Designing a nanobody against a Sphingobacterium PqqD family protein

Target sequence: MRLRKDLEVRQVGEDYVIIEPDQGMMDFSKVYTLNETAAWLWNSLKNTDFTVDDVVKLLMEEYELSDNDHKTVEADAENLIAIFKKNNLLAED

Starting nanobody sequence: QVQLVESGGGPVEAGGSLRLSCAASGRTSRFFAMAWFRQAPGKEREFLSVLFFDIGVTSIADSVKGRFTMSRDPAKITVYLQMNGLKPEDTAVYYCAASRTRRRRGSKTGEAYDDWGQGTQVTVSS

The predicted pose of the binder on its target:
């Protein structure tokens, strides 16, 4: 799967947001707020073809997690991907 | 100006249960992680658990896995440590710690944390 190439993460104060583009303007009715970790993942995965397992590996390394945490991290990664799909943030196949 | 206040410690019989709470005063700050540590007299500080707020993941030390569970109040900056099957060797001062920013290292040794509570005593009698 891939992230949409036409989207960018922007930092607004302490928040991270993605604003849907509309003909060279921002559509403020379509703002998606990301936490710090989701923003970091977006930038790490941008321009890559990735799987749920790739997300799990990034999280496991970033948070110093062990194999004992793998099931929990996998569930979180799947939930994040589901949110990305629901909000139309993934590129179409 | 964030203060962490632990509560719920005290005496308990072996095999018993306790639930510790750690509340942050001044809700104005967002935390990246909160953790539980303990220190018994004459021993080094021991990592017990950490919760990363962004991903909701909890990591538990092998020494207490299956007996201790960390959780949070979804509406407040408050975390809990549920301790079941308590043993005399669990006797220690239990500390809450918090990090306000993302850190890559030191979550299990304590270096990642900016704020520490004063601790709450847990005493398990045989």
């Amino acid at each position: 799967m891939r992230l949409r190439k036409d989207l960018e993460v922007r930092q607004v104060g302490e928040d991270y947001v993605i604003i849907e583009p509309d003909q060279g303007m921002m559509d403020f009715s379509k703002v998606y707020t990301l936490n710090e970790t989701a923003a970091w993942l977006w930038n790490s995965l941008k321009n890559t073809d990735f799987t749920v397992d790739d997300v799990v590996k990034l999280l496991m390394e970033e948070y110093e997690l062990s194999d004992n945490d793998h099931k929990t991290v996998e569930a979180d990664a799947e939930n994040l991907i589901a949110i990305f799909k629901k909000n139309n943030l993934l590129a179409e196949d | 100006q964030v203060q962490l206040v632990e509560s719920g410690g005290g005496p308990v019989e072996a095999g018993g249960s306790l639930r510790l709470s750690c509340a942050a005063s001044g809700r104005t700050s967002r935390f990246f992680a909160m953790a539980w540590f303990r220190q018994a007299p004459g021993k080094e500080r021991e990592f017990l658990s950490v919760l990363f707020f962004d991903i909701g993941v909890t990591s538990i030390a092998d020494s207490v896995k299956g007996r201790f569970t960390m959780s949070r109040d979804p509406a407040k900056i408050t975390v809990y440590l549920q301790m079941n099957g308590l043993k005399p060797e669990d006797t220690a001062v239990y500390y809450c710690a918090a990090s306000r920013t993302r850190r890559r290292r030191g979550s299990k040794t304590g270096e990642a944390y900016d704020d520490w509570g004063q601790g709450t005593q847990v005493t398990v009698s045989s």

The site on this PqqD family protein is largely helical and acidic, with Y63 on a helix and E64 in the loop after it. The binder's F32 (CDR1), F52 and I55 (CDR2) gather around target Y63, while arginines in CDR3 pair with target E36 and E62. Residues are numbered sequentially along each chain, not by an antibody convention.

All structures and binding changes here are computed predictions, not measurements. Each step mutates the parent sequence, meaning the best binder so far, and is compared with it.

1. Would R30K, F32L, D54I and I55H together be a predicted setback for this binder?

Result: Yes, predicted binding worsens greatly. In CDR1, R30 has no lasting contact and F32 rests on target Y63. In CDR2, D54 hydrogen-bonds to target N35 and T37, and I55 lies against target T37, Y63 and D76. Isoleucine cannot make the side-chain hydrogen bonds of D54, a plausible cost, but the mutant cannot be placed reliably and no mutation is isolated. The parent sequence stays.

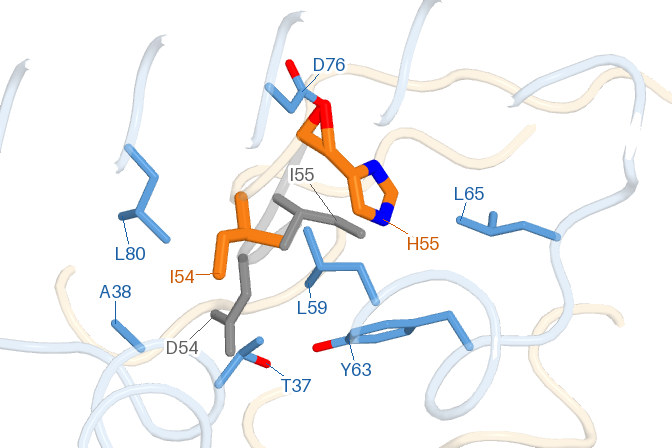
D54I and I55H near target T37, Y63 and D76, with old side chains gray, new ones orange and target residues blue. These views use one predicted model apiece and draw its polar contacts as dashes; only those that persist from model to model count as bonds in the text.

2. True or false: V57D would cost the binder some of its predicted binding.

Result: True, modelled binding falls, and the mutation is dropped. V57 in CDR2 sits against T72 and V73 on a target helix. The mutant has no dependable bound structure, but aspartate probably trades nonpolar packing for repulsion from nearby target D76.

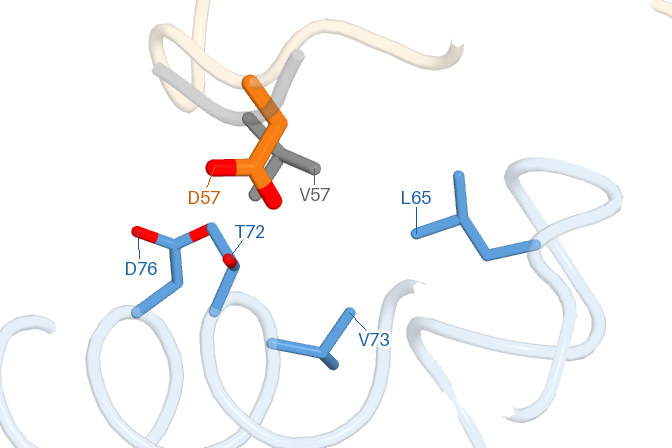
V57D with target L65, T72, V73 and D76.

3. What is the expected binding outcome of F32Y, S59R, R103L and R104K?

Result: Probably much diminished binding, so the parent sequence stands. Binder F32 contacts target Y63, and S59 in CDR2 hydrogen-bonds to target D69. In CDR3, R103 grazes target E62 while R104 forms a salt bridge with it. Larger side chains at 32 and 59 may crowd the interface, though the mutant's placement is too uncertain to tell.

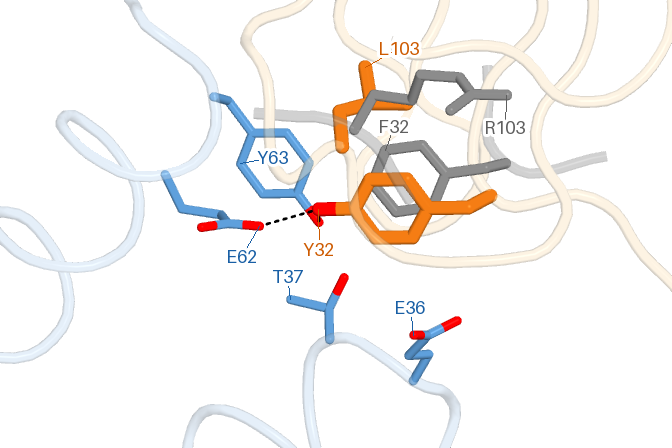
F32Y and R103L with target E36, T37, E62 and Y63.

4. If the parent sequence acquires R30L and F52M, which direction would binding move?

Result: Sharply downward, the model predicts, and neither is kept. Binder R30 has no stable partner, whereas F52 leans on target Y63. Replacing that ring with flexible methionine is the likelier cause, but the mutations come together and yield no trustworthy complex.

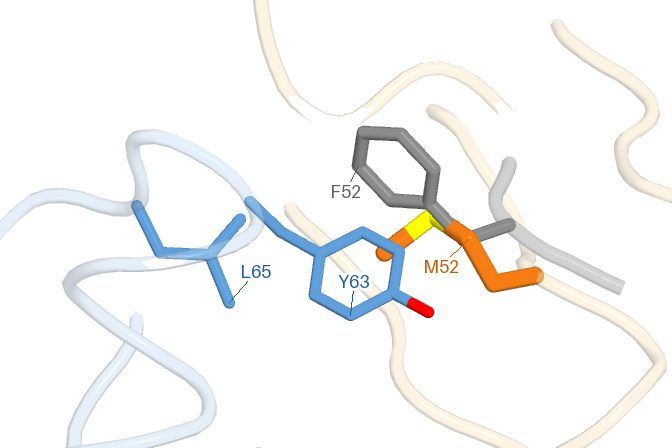
F52M with target Y63 and L65.

5. Would D54T set this binder back in the model?

Result: Yes, predicted binding is far worse, and D54 stays. This CDR2 aspartate nestles against target N35 and T37, hydrogen-bonding to both the backbone and side chain of T37. The mutant finds no convincing fit. Exposed backbone amides near the start of a helix suit a carboxylate, and neutral, branched threonine probably cannot engage them as well.

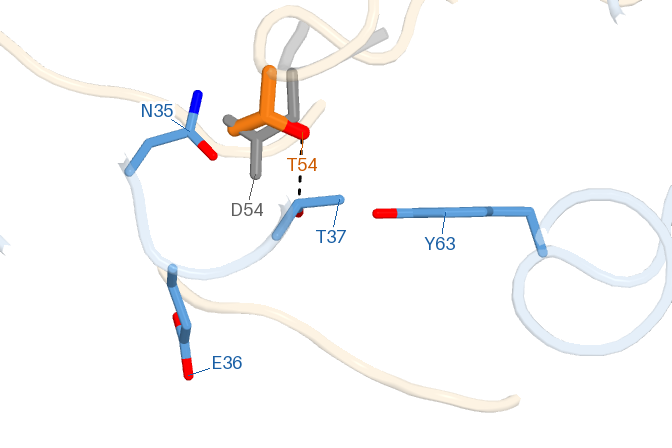
D54T with target N35, E36, T37 and Y63.

6. True or false: S99A, T101S, S107F and K108R would cost the binder some predicted binding.

Result: False; it gains predicted binding, and all four CDR3 mutations enter the parent sequence. S107 hydrogen-bonds to target E64 through both backbone and side chain; F107 keeps the backbone bond and lays its ring against target Y63 and E64. Where K108 only brushes target E64, R108 hydrogen-bonds to its backbone. S101 comes just within reach of target E36, and position 99 still has no regular contact. Elsewhere, binder V57 now meets target L65, and binder R102 adds a backbone hydrogen bond to target E36 and packing against Y63. Fuller burial of that tyrosine may help, but the credit belongs to the set.

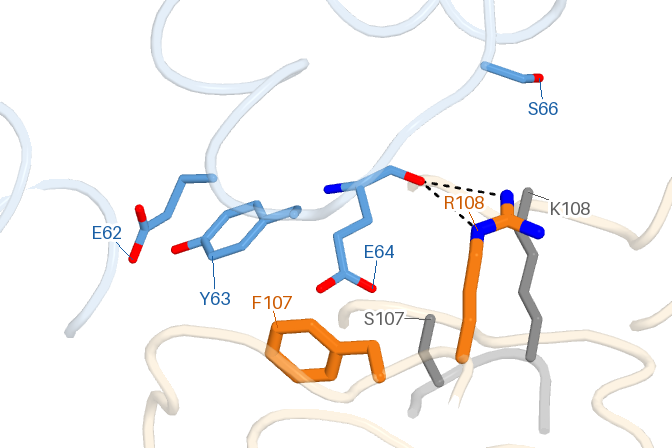
S107F and K108R with target E62, Y63, E64 and S66.

7. What is the expected binding outcome of F32W, F52G, S59I and R104K?

Result: Probably a large loss of binding, and the set is discarded. Binder F32 and F52 both touch target Y63, with F52 also reaching L65. Glycine removes one ring, tryptophan enlarges the other, and isoleucine cannot reproduce the hydrogen bond from S59 to target D69. Binder R104 has no persistent contact in this parent sequence. Without a reliable mutant structure, disrupted packing around Y63 is only a reasonable guess.

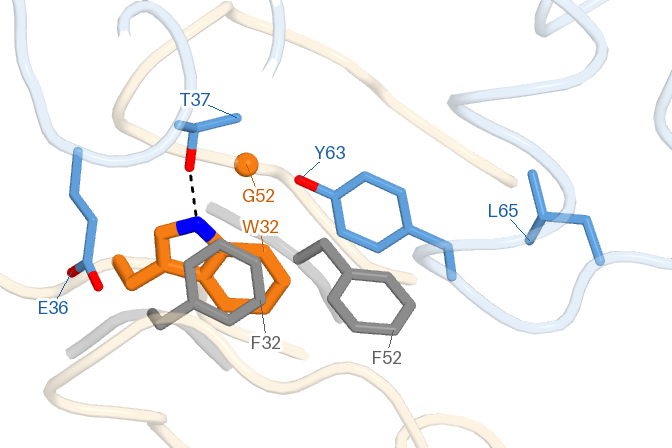
F32W and F52G with target E36, T37, Y63 and L65.

8. Suppose the parent sequence acquires F32N and D54S: which way would binding move?

Result: Far downward, by prediction, so both are left behind. Binder F32 offers a nonpolar face to target Y63, and D54 now hydrogen-bonds to the backbone of both target E36 and T37. No clear binding arrangement emerges for the mutant. Asparagine lacks the ring and serine lacks the reach and charge, so either or both could be responsible.

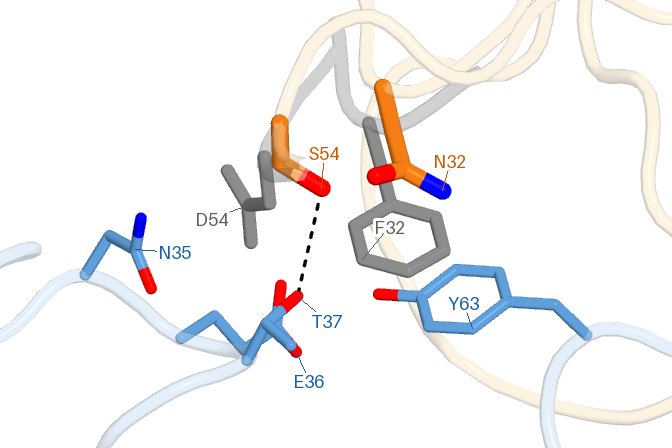
D54S and F32N with target N35, E36, T37 and Y63.

9. Would D54S, T58L, S59D and R104T be a predicted move backward?

Result: Yes, computed binding drops steeply, and the parent sequence holds. Binder T58 only skims target D69 and R104 has no settled partner, so suspicion falls on the others. D54S removes the carboxylate at target E36 and T37, while S59D turns a hydrogen-bond partner of target D69 into a like charge. The mutant's position is unresolved, so this remains inference.

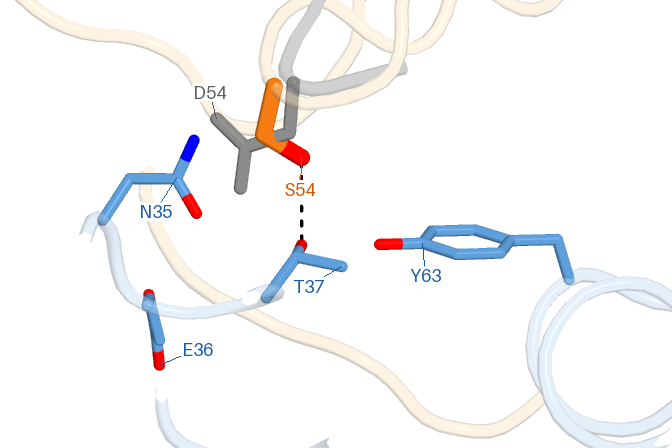
D54S with target N35, E36, T37 and Y63.

10. True or false: F52L, T58F, S101G and F107L would weaken modelled binding.

Result: False; modelled binding is roughly retained, though the parent sequence is not replaced. Binder L52 and L107 still contact target Y63, but give up the phenylalanines' contacts with L65 and E64, respectively. Binder positions 58 and 101 remain marginal, beside target D69 and E36. Binder D54 also loses its bond to the target E36 backbone, I55 its contact with target Y63, and V57 its contact with target L65. Leucine may cover the tyrosine adequately, but the contacts do not explain why these losses cost so little.

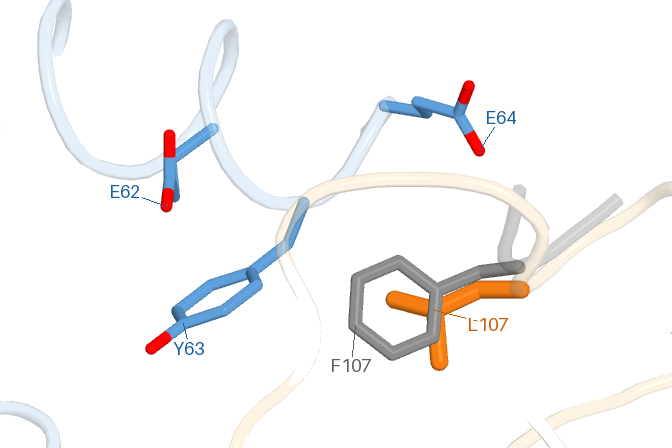
F107L with target E62, Y63 and E64.

11. What is the expected binding outcome of R102Y?

Result: Probably greatly diminished binding, and R102 remains. This CDR3 arginine lies along target E36, W40 and Y63, forms a salt bridge with E62, and bonds to E36 through its own backbone. The mutant has no credible placement. Tyrosine presumably cannot replace a long, flexible side chain that both packs and delivers positive charge to an acidic patch.

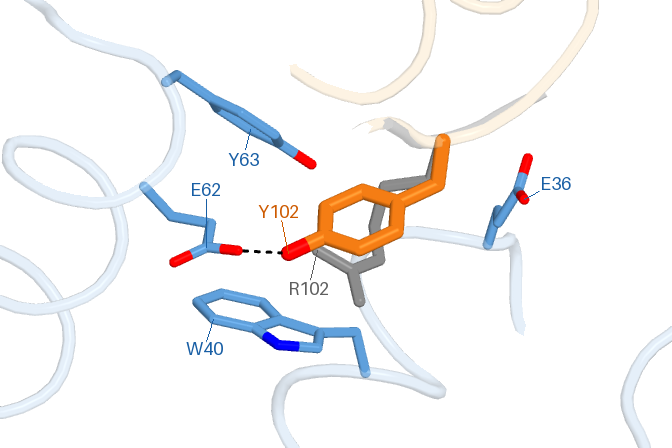
R102Y with target E36, W40, E62 and Y63.

12. If the parent sequence takes on D54E and T109S, which direction would binding move?

Result: Upward, the model predicts, and both are carried forward. Like D54, binder E54 hydrogen-bonds to the target backbone at E36 and T37 and to the T37 side chain. It loses the backbone bond to target N35 but adds packing against E36, despite their like charges. Binder G56 and framework K65 gain hydrogen bonds to target D76 and N68, respectively, while binder I55 leaves target T37. Position 109 in CDR3 has no consistent contact either way. The longer side chain at 54 may let CDR2 settle better, although it is not tested alone.

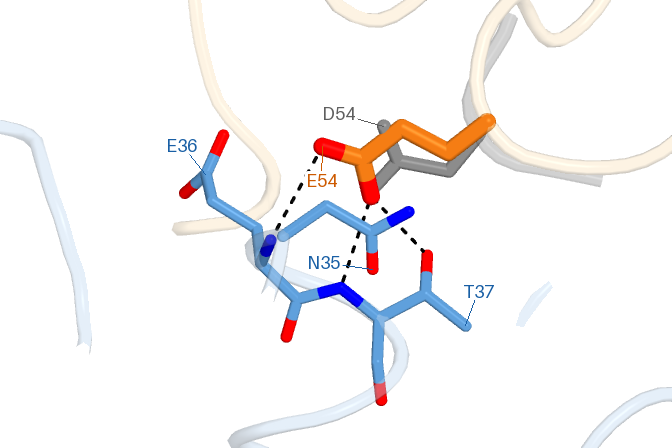
D54E with target N35, E36 and T37.

13. Would S101G be a predicted setback for this binder?

Result: Yes, predicted binding worsens, and serine stays. Either residue at this CDR3 position scarcely reaches target E36, yet binder G56 loses its bond to target D76 and binder F107 its packing on target E64. Glycine may loosen the loop. Any such effect seems to depend on context, since the combination in step 10 tolerates the same mutation.

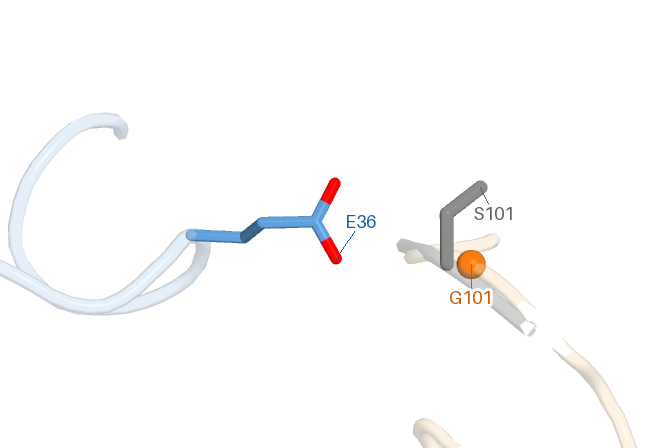
S101G with target E36.

14. True or false: F52I and S59T would cost the binder some predicted binding.

Result: True, much predicted binding is lost, and neither is adopted. Binder I52 keeps contact with target Y63 but not L65, while T59 preserves the hydrogen bond to target D69. Binder G56, V57 and G106 lose interactions with target D76, V73 and E64, respectively. Both new side chains branch close to the backbone, which may shift CDR2 and disturb the wider fit.

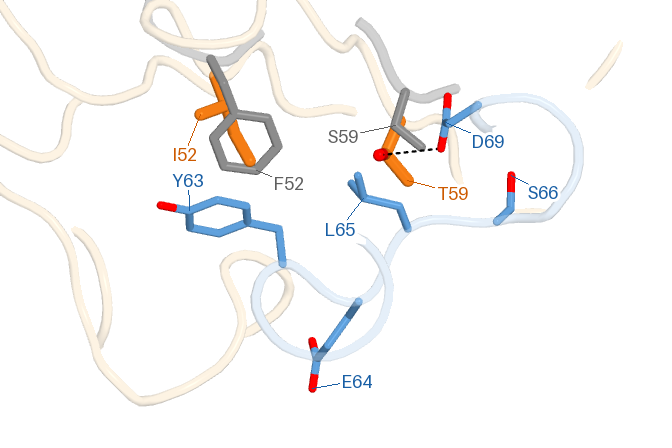
S59T and F52I with target Y63, L65 and D69.

15. What is the expected binding outcome of S59V and R105K?

Result: Probably diminished binding, leaving the parent sequence unchanged. Binder V59 loses serine's hydrogen bond to target D69 and only grazes L65 and D69. In CDR3, K105 retains a salt bridge with target E62 but lacks arginine's packing there and its bond to the target E61 backbone. Binder F52 also parts from target L65, and binder K65 from target N68. Lost hydrogen bonding at either mutated position could account for the decline.

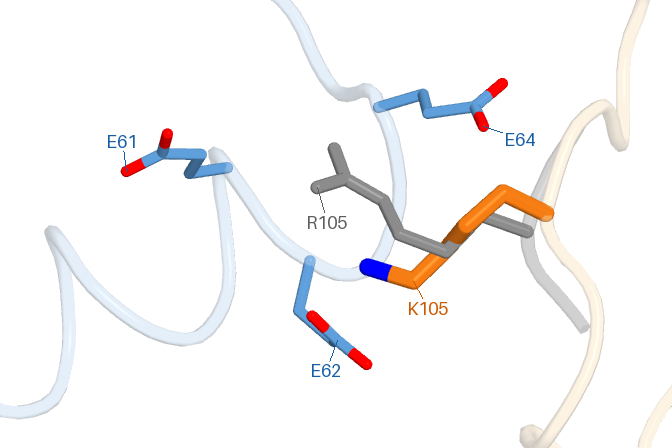
R105K with target E61, E62 and E64.

16. Suppose the parent sequence acquires G56S: which way would binding move?

Result: Upward, by prediction, and the mutation is kept. G56 in CDR2 bonds to target D76 through its backbone; S56 preserves that bond and adds one from its hydroxyl. In CDR3, R104 now rests against target E62, and R105 gains a backbone-to-backbone bond with target E62 and packing on E64, while F107 loses its packing on E64. A small donor beside the target's carboxylate plausibly explains the gain.

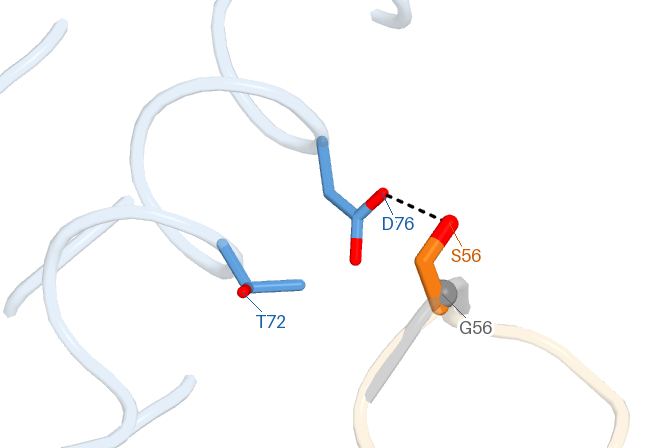
G56S with target T72 and D76.

The best design is the one from step 16. It carries D54E, G56S, S99A, T101S, S107F, K108R and T109S, has a confidently modelled interface, and is predicted to bind far better than the starting nanobody.

Final sequence: QVQLVESGGGPVEAGGSLRLSCAASGRTSRFFAMAWFRQAPGKEREFLSVLFFEISVTSIADSVKGRFTMSRDPAKITVYLQMNGLKPEDTAVYYCAAARSRRRRGFRSGEAYDDWGQGTQVTVSS

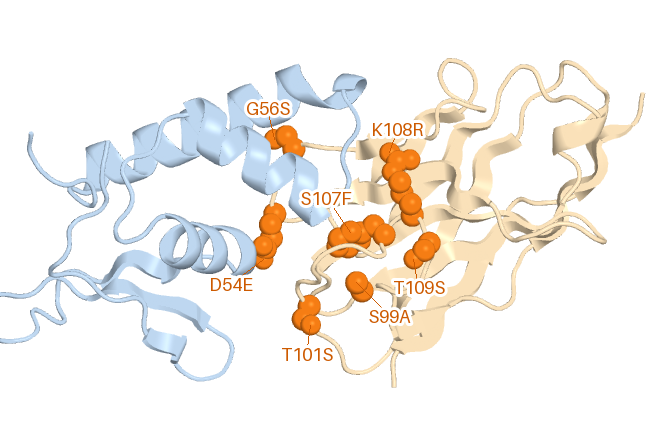
The whole final complex, with the target pale blue, the binder pale orange and side chains that differ from the start as orange spheres.

The predictions favor a binder that surrounds target Y63 with nonpolar side chains, here F32, F52, I55 and F107, and extends that packing toward target L65 and T72 with V57. Leucine is tolerated at 52 and 107 in one combination, but every other set that alters 32 or 52 fares poorly.

In CDR2, they favor a carboxylate at 54, probably best as glutamate, for the target backbone at E36 and T37, and serines at 56 and 59 for target D76 and D69. In CDR3, they favor arginines at 102 and probably 105 near target E61 and E62, with the backbone of 106 to 108 bonding to target E64. Further out, binder R30 pairs with target E14 and D15, and binder K65 bonds to target N68.

The predictions argue against threonine at 54, aspartate at 57 and tyrosine at 102, each unfavorable alone, and against glycine at 101 in the late design. Other neutral residues at 54 and all replacements tried for S59 also deserve caution, though that evidence comes only from combined mutations.